User: How can a small protein cover a patch of exposed hydrocarbon while accommodating the serines and negatively charged aspartates around it? My target is a carrier domain of the Bacillus subtilis polyketide synthase PksJ, and I have a 76-residue minibinder.

Target: GLLSETQSWLIDLFTEELRIDREDFEIDGLFQDYGVDSIILAQVLQRINRKLEAALDPSILYEYPTIQRFADWLIGSY

Starting binder: MGLTDEEIEELRERNRREPGDIYEAAARFIPLLERAEDDEDYRRIAELAREEDEIMAERNPEYDPRFVRERRRRQQ

Predicted complex (target, then binder):
Amino acid sequence: GLLSETQSWLIDLFTEELRIDREDFEIDGLFQDYGVDSIILAQVLQRINRKLEAALDPSILYEYPTIQRFADWLIGSY
Amino acid sequence: MGLTDEEIEELRERNRREPGDIYEAAARFIPLLERAEDDEDYRRIAELAREEDEIMAERNPEYDPRFVRERRRRQQ
């Protein structure tokens, strides 16, 4: 459904930028625990904003710091 | 029209003086990424980000952007 599709493309974004396998990324894992830094956040947000035609600030990933929480927020907002 | 040496150096100096947190740094790098035209531009942005992250960790031993807001709330 929509939630699982949203989680899947978010997992793809993060794992591609982090250069880790999809299997190593848990939807309830904190982004911080996977070694996210400022450039990875910027690259991920750039791709998210392009897909959604939005201007989300990187701080949104601080408020919703897991795939599960961020995907829930995105579906409620878009 | 990629990134200029002068622009990169100005950002490096500002980041050294006022590093912020990784979310604030990410907000500064997004427009640079939009201007990047080749692999050299991306390499320069990544290098600048790595340098700033090192300064953040060095100057703030409690650097943990996820928990900074929660910690301040508990102290109040």
């Amino acid at each position: 459904g929509l939630l699982s599709e949203t989680q899947s493309w978010l997992i793809d974004l993060f794992t591609e930028e982090l250069r880790i396998d999809r299997e190593d990324f848990e939807i309830d894992g904190l982004f911080q625990d996977y070694g996210v830094d400022s450039i990875i956040l910027a690259q991920v947000l750039q791709r998210i904003n392009r897909k959604l035609e939005a201007a989300l600030d990187p701080s949104i990933l601080y408020e919703y710091p897991t795939i599960q929480r961020f995907a829930d927020w995105l579906i409620g907002s878009y | 029209m990629g990134l200029t040496d002068e622009e990169i150096e100005e950002l490096r100096e500002r980041n050294r003086r006022e590093p912020g947190d990784i979310y604030e740094a990410a907000a500064r790098f997004i427009p640079l990424l939009e201007r990047a035209e080749d692999d050299e531009d991306y390499r320069r942005i990544a290098e600048l980000a790595r340098e700033e992250d090192e300064i953040m960790a060095e100057r703030n031993p409690e650097y943990d952007p996820r928990f900074v807001r929660e910690r301040r709330r508990r102290q109040q």

Expert: It has to match both shape and polarity. Initially, binder helix 2 lies across the target's Ser38, Ile39, Leu41, Ala42 and Pro58, with helix 3 alongside. All structures and effects here are computed, so each verdict comes from a prediction rather than an experiment.

User: Should I prioritize valine 68 to glycine?

Expert: There is no particular reason to; predicted binding is about the same. Neither residue at this helix 4 position keeps contact with the target. Binder Asp53 loses its hydrogen bond to target Ser38 at no evident cost. The starting binder remains the working design.

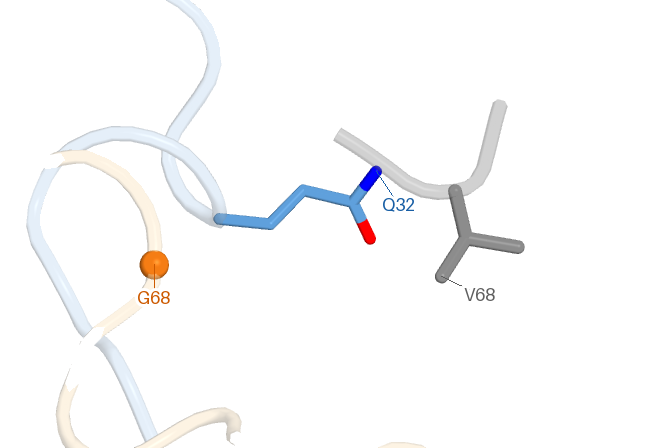
Valine 68 to glycine near target Gln32, with the old side chain gray, the new one orange and the target blue. Throughout, dashed lines are the polar contacts of just the one model drawn; the description keeps to bonds found in a majority of the models.

User: I'm planning to introduce tyrosine 23 to aspartate. What happens?

Expert: Predicted binding drops sharply. The helix 2 tyrosine rests against target Leu41, Ser59 and Tyr62, whereas the candidate cannot be placed reliably. A short, charged group probably suits this largely nonpolar surface poorly. Tyrosine stays.

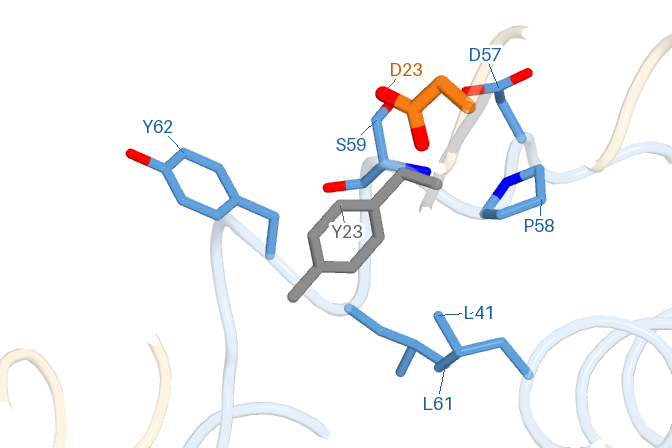
Tyrosine 23 to aspartate, with target Leu41, Pro58, Ser59 and Tyr62.

User: Tag isoleucine 22 to tryptophan as better, worse or a tie.

Expert: Worse, by prediction. Isoleucine on helix 2 touches target Ser38 and Leu41; with tryptophan, no dependable binding arrangement emerges. The double ring may be too bulky here, and it is not kept.

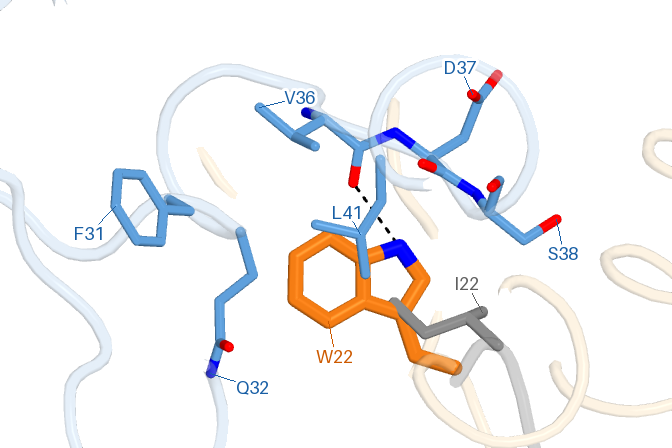
Isoleucine 22 to tryptophan, with target Asp37, Ser38 and Leu41.

User: Is binding diminished by arginine 66 to tyrosine?

Expert: No, it is expected to stay level. This helix 4 arginine has no steady contact, while tyrosine meets target Gly35 and forms a backbone-to-backbone hydrogen bond, which needs no particular side chain. Binder Tyr23 also reaches target Pro58 and Leu61. The extra contacts bring no clear advantage, so arginine remains.

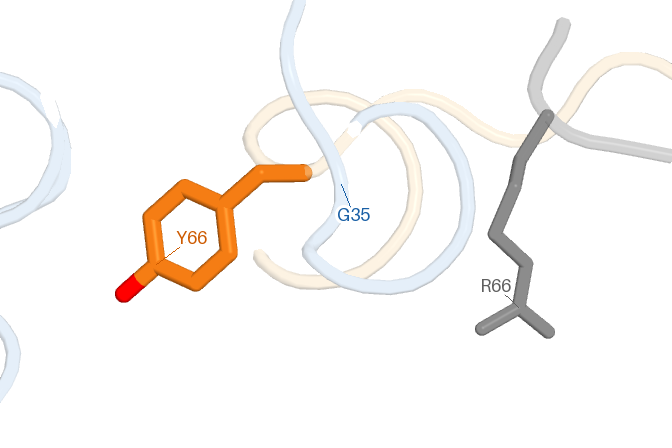
Arginine 66 to tyrosine, with target Gly35.

User: What is the expected outcome of alanine 26 to arginine together with alanine 46 to tyrosine?

Expert: Likely severely impaired. Binder Ala26 on helix 2 nestles among target Ser38, Leu41, Ala42 and Pro58, while Ala46 on binder helix 3 grazes target Ile39. The candidate has no convincing fit and is dropped. Crowding at position 26 is plausible, but either mutation could be responsible.

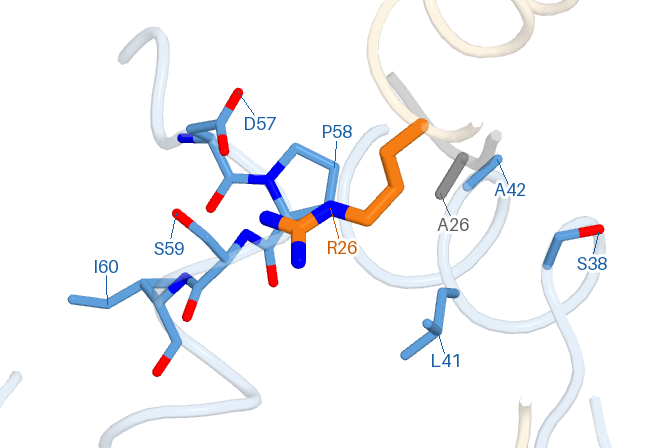
Alanine 26 to arginine, with target Ser38, Leu41, Ala42 and Pro58.

User: Does arginine 69 to glutamate deserve priority?

Expert: Not especially; computed binding hardly moves. Neither residue steadily engages the target from helix 4, which may explain why reversing the charge is tolerated. The working design is unchanged.

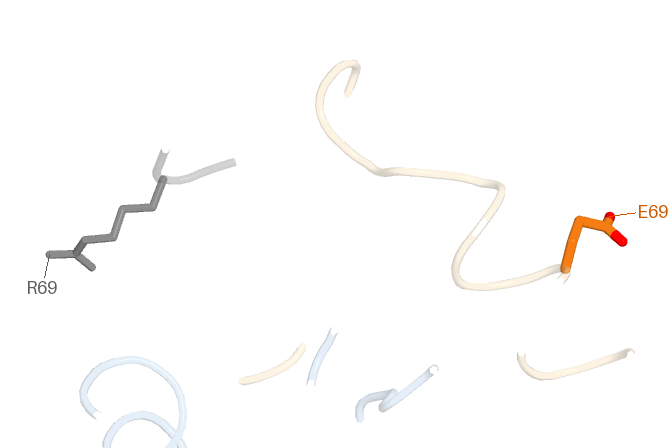
Arginine 69 to glutamate, with no target residue near enough to draw.

User: What happens if I introduce phenylalanine 67 to tryptophan?

Expert: Predicted binding increases. On helix 4, phenylalanine only brushes target Gln32, whereas tryptophan lies against target Asp37. Binder Pro65 also gains contact with that aspartate, and binder Tyr23 with target Pro58. The larger ring may help seat this edge of the interface. It joins the working design.

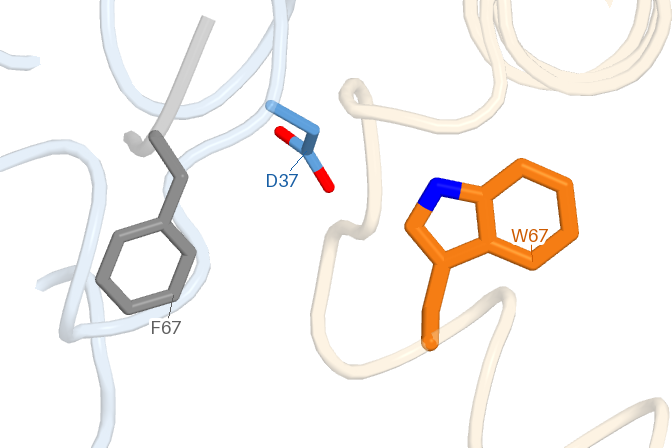
Phenylalanine 67 to tryptophan, with target Asp37.

User: Better, worse or a tie for isoleucine 22 to valine plus valine 68 to leucine?

Expert: Much better, as modelled. Binder Val22 keeps target Ser38 and Leu41 and adds Asp37, while position 68 still has no lasting contact. Binder Tyr23 gains target Leu61 and binder Phe29 gains target Ile39, although binder Leu33 leaves target Ile39 and Gln43, and binder Asp53 loses its hydrogen bond. The smaller valine may let helix 2 settle differently, but neither mutation is tested alone. Both carry forward.

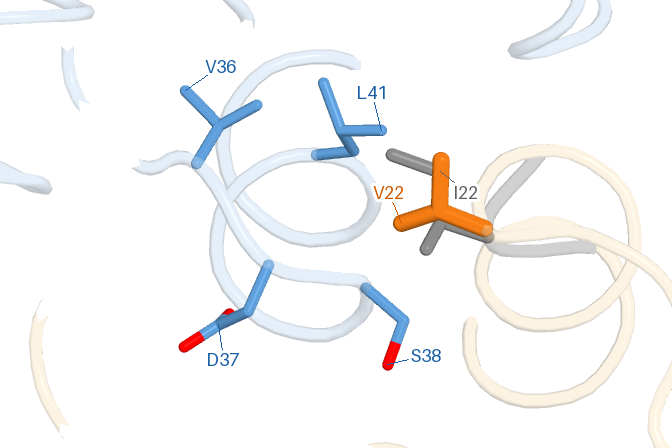
Isoleucine 22 to valine, with target Asp37, Ser38 and Leu41.

User: Does tyrosine 63 to phenylalanine weaken binding?

Expert: No, the prediction is essentially unchanged. This loop tyrosine skims target Val36, Asp37 and Ser38. Phenylalanine rests on target Asp37, and binder Asp53 gains hydrogen bonds to target Ser38. The hydroxyl seems dispensable, but without a clear gain, tyrosine stays.

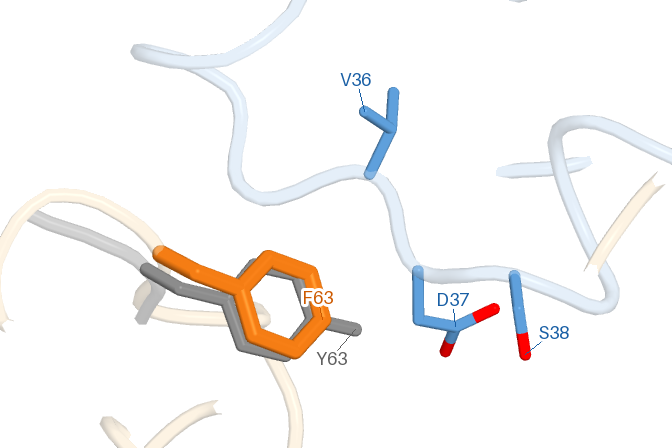
Tyrosine 63 to phenylalanine, with target Val36, Asp37 and Ser38.

User: Report the expected outcome of alanine 26 to histidine with phenylalanine 29 to methionine.

Expert: Likely far weaker than the working design. On helix 2, the alanine is closely surrounded and the phenylalanine covers target Ser38 and Ile39. With both replaced, the binder's placement is uncertain. Bulk at position 26 is again suspect, though losing the phenyl ring may matter too. Neither is kept.

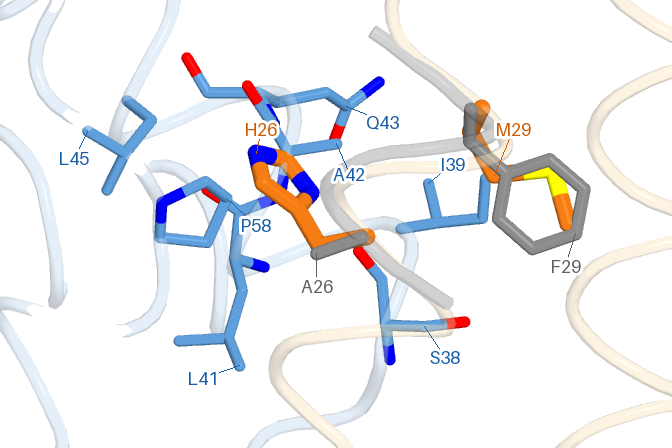
Alanine 26 to histidine and phenylalanine 29 to methionine, with target Ser38, Ile39, Leu41 and Ala42.

User: Should I prioritize glutamate 52 to glutamine?

Expert: Yes, predicted binding rises. Neither residue at this helix 3 position holds a target contact, so contacts do not explain it. Removing a negative charge might ease longer-range repulsion from the acidic target. Glutamine enters the working design.

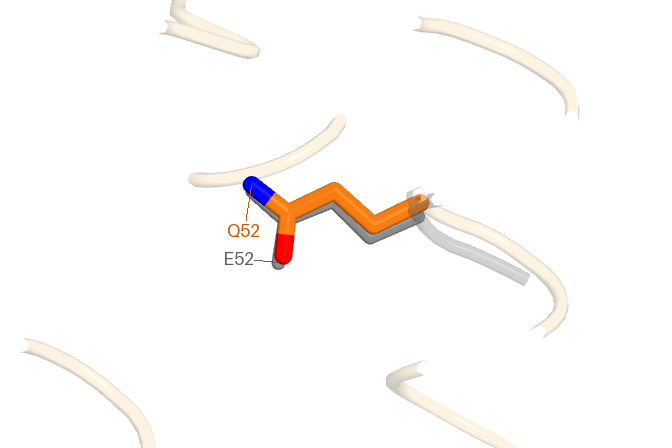
Glutamate 52 to glutamine, with no target residue close enough to show.

User: Suppose I introduce tyrosine 23 to methionine and tryptophan 67 to histidine. What happens?

Expert: Computed binding decreases greatly. Methionine retains target Pro58, Ser59 and Tyr62 but loses Leu41 and Leu61. Binder Val22 also trades target Leu41 for Tyr62. Histidine presses on target Asp37, which tryptophan by now only grazes. Poorer coverage of the leucines is a plausible cause, though the mutations cannot be separated. Both are discarded.

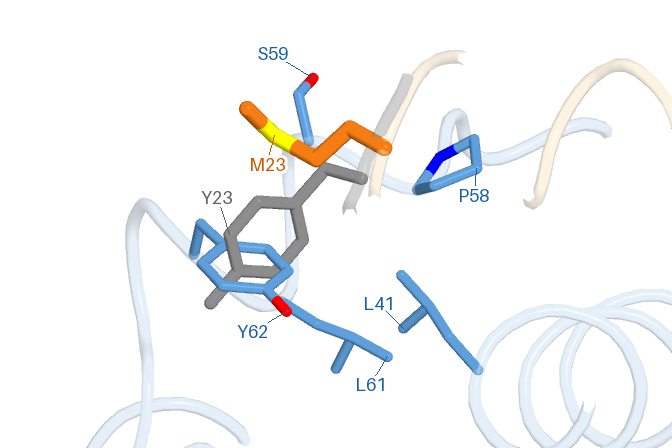
Tyrosine 23 to methionine, with target Leu41, Pro58, Leu61 and Tyr62.

User: How would you tag aspartate 53 to tyrosine?

Expert: Far worse, in the prediction. This helix 3 aspartate sits near the like charge of target Asp37, so replacing it might seem helpful, yet the candidate finds no reliable docking position. The ring may not fit where a short polar group does. Aspartate stays.

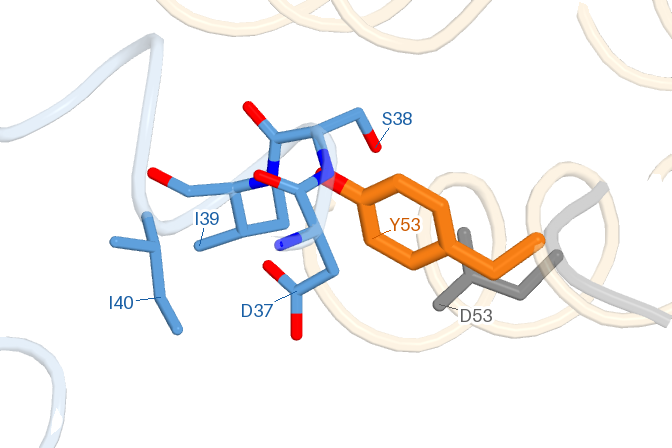
Aspartate 53 to tyrosine, with target Asp37, Ser38 and Ile39.

User: Is binding diminished by tyrosine 23 to phenylalanine?

Expert: Yes, it is predicted to be. Both rings touch target Leu41, Pro58, Ser59, Leu61 and Tyr62, and binder Asp53 even regains its hydrogen bond to target Ser38. The hydroxyl apparently contributes something these contacts do not reveal, and tyrosine is retained.

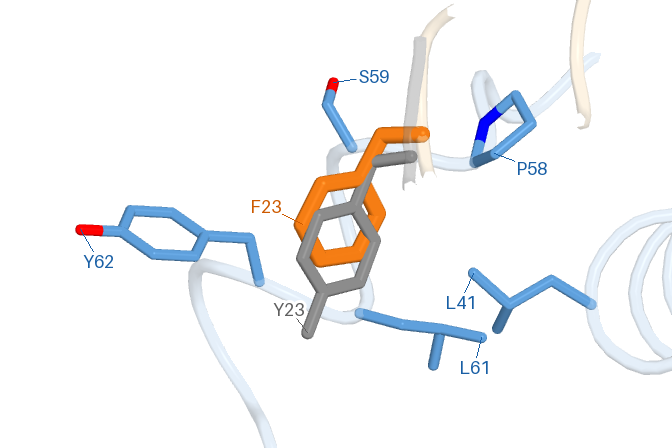
Tyrosine 23 to phenylalanine, with target Leu41, Pro58, Ser59, Leu61 and Tyr62.

User: What do you expect from isoleucine 45 to alanine, relative to the working design?

Expert: Likely impaired binding. The helix 3 isoleucine lightly touches target Ile39, and alanine has no steady contact. Binder Arg50 gains a salt bridge to target Asp37 and contact with Ile39, but binder Ala26 loses target Leu41 and binder Phe29 loses target Ser38. Isoleucine may help support helix 2, and it stays.

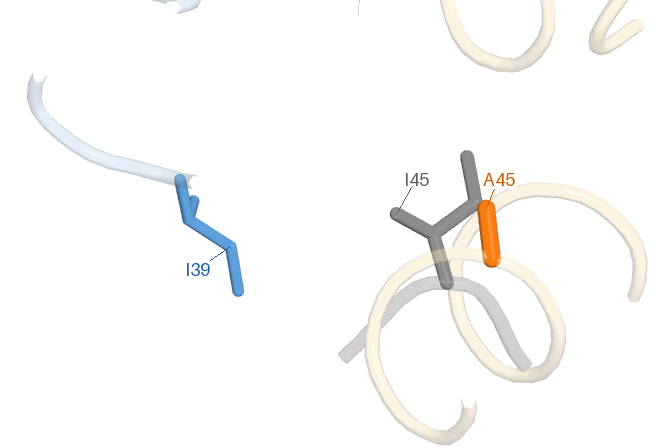
Isoleucine 45 to alanine, with target Ile39.

User: Is leucine 33 to aspartate worth prioritizing?

Expert: No, modelled binding falls steeply. The helix 2 leucine rests on target Ala42, while the candidate yields no trustworthy complex. Putting a charge at this nonpolar contact is probably costly, so leucine remains.

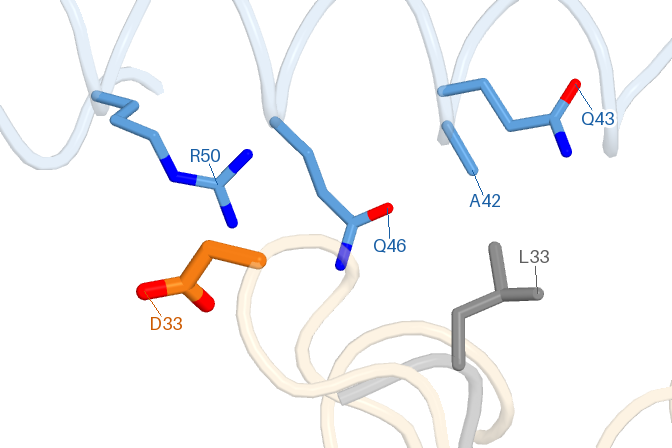
Leucine 33 to aspartate, with target Ala42, Gln43 and Gln46.

User: Which design comes out best overall?

Expert: The one combining isoleucine 22 to valine, glutamate 52 to glutamine, phenylalanine 67 to tryptophan and valine 68 to leucine. It is predicted to bind far better than the start, with a confidently modelled interface.

Final binder: MGLTDEEIEELRERNRREPGDVYEAAARFIPLLERAEDDEDYRRIAELAREQDEIMAERNPEYDPRWLRERRRRQQ

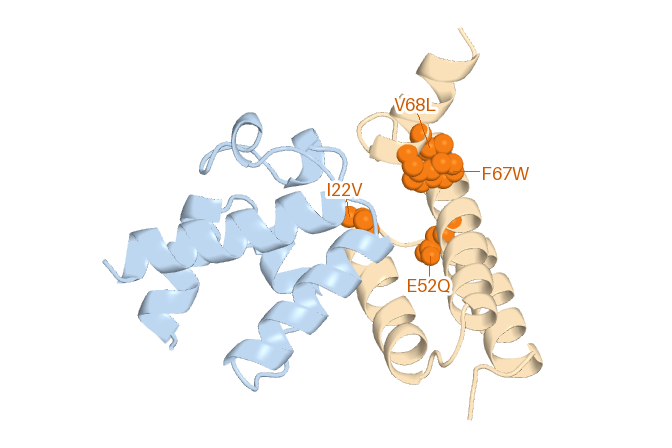
The final complex, with the target pale blue, the binder pale orange and the mutated side chains as orange spheres.

User: So what does this target want from a binder?

Expert: The predictions favor a closely fitted, mostly nonpolar helix 2. That means compact Val22, Tyr23 with both ring and hydroxyl, small Ala26 and hydrophobic Leu33. Together with binder Ala27, Phe29 and Ile30, these cover the target's surface around Ser38, Ile39, Leu41, Ala42 and Pro58.

Elsewhere on the binder, they favor Ile45 over alanine, neutral Gln52 over glutamate and Trp67 over phenylalanine, while Val22 and Leu68 are supported only as a pair. Binder Arg66 and Arg69 end up hydrogen bonded to the backbone of target Gly35 and Asp33, respectively, though both tolerate a replacement in the starting design.

The predictions argue against aspartate at binder positions 23 and 33, and against bulky side chains at 22, 53 and probably 26. An added hydrogen bond or salt bridge is not enough by itself to favor a candidate.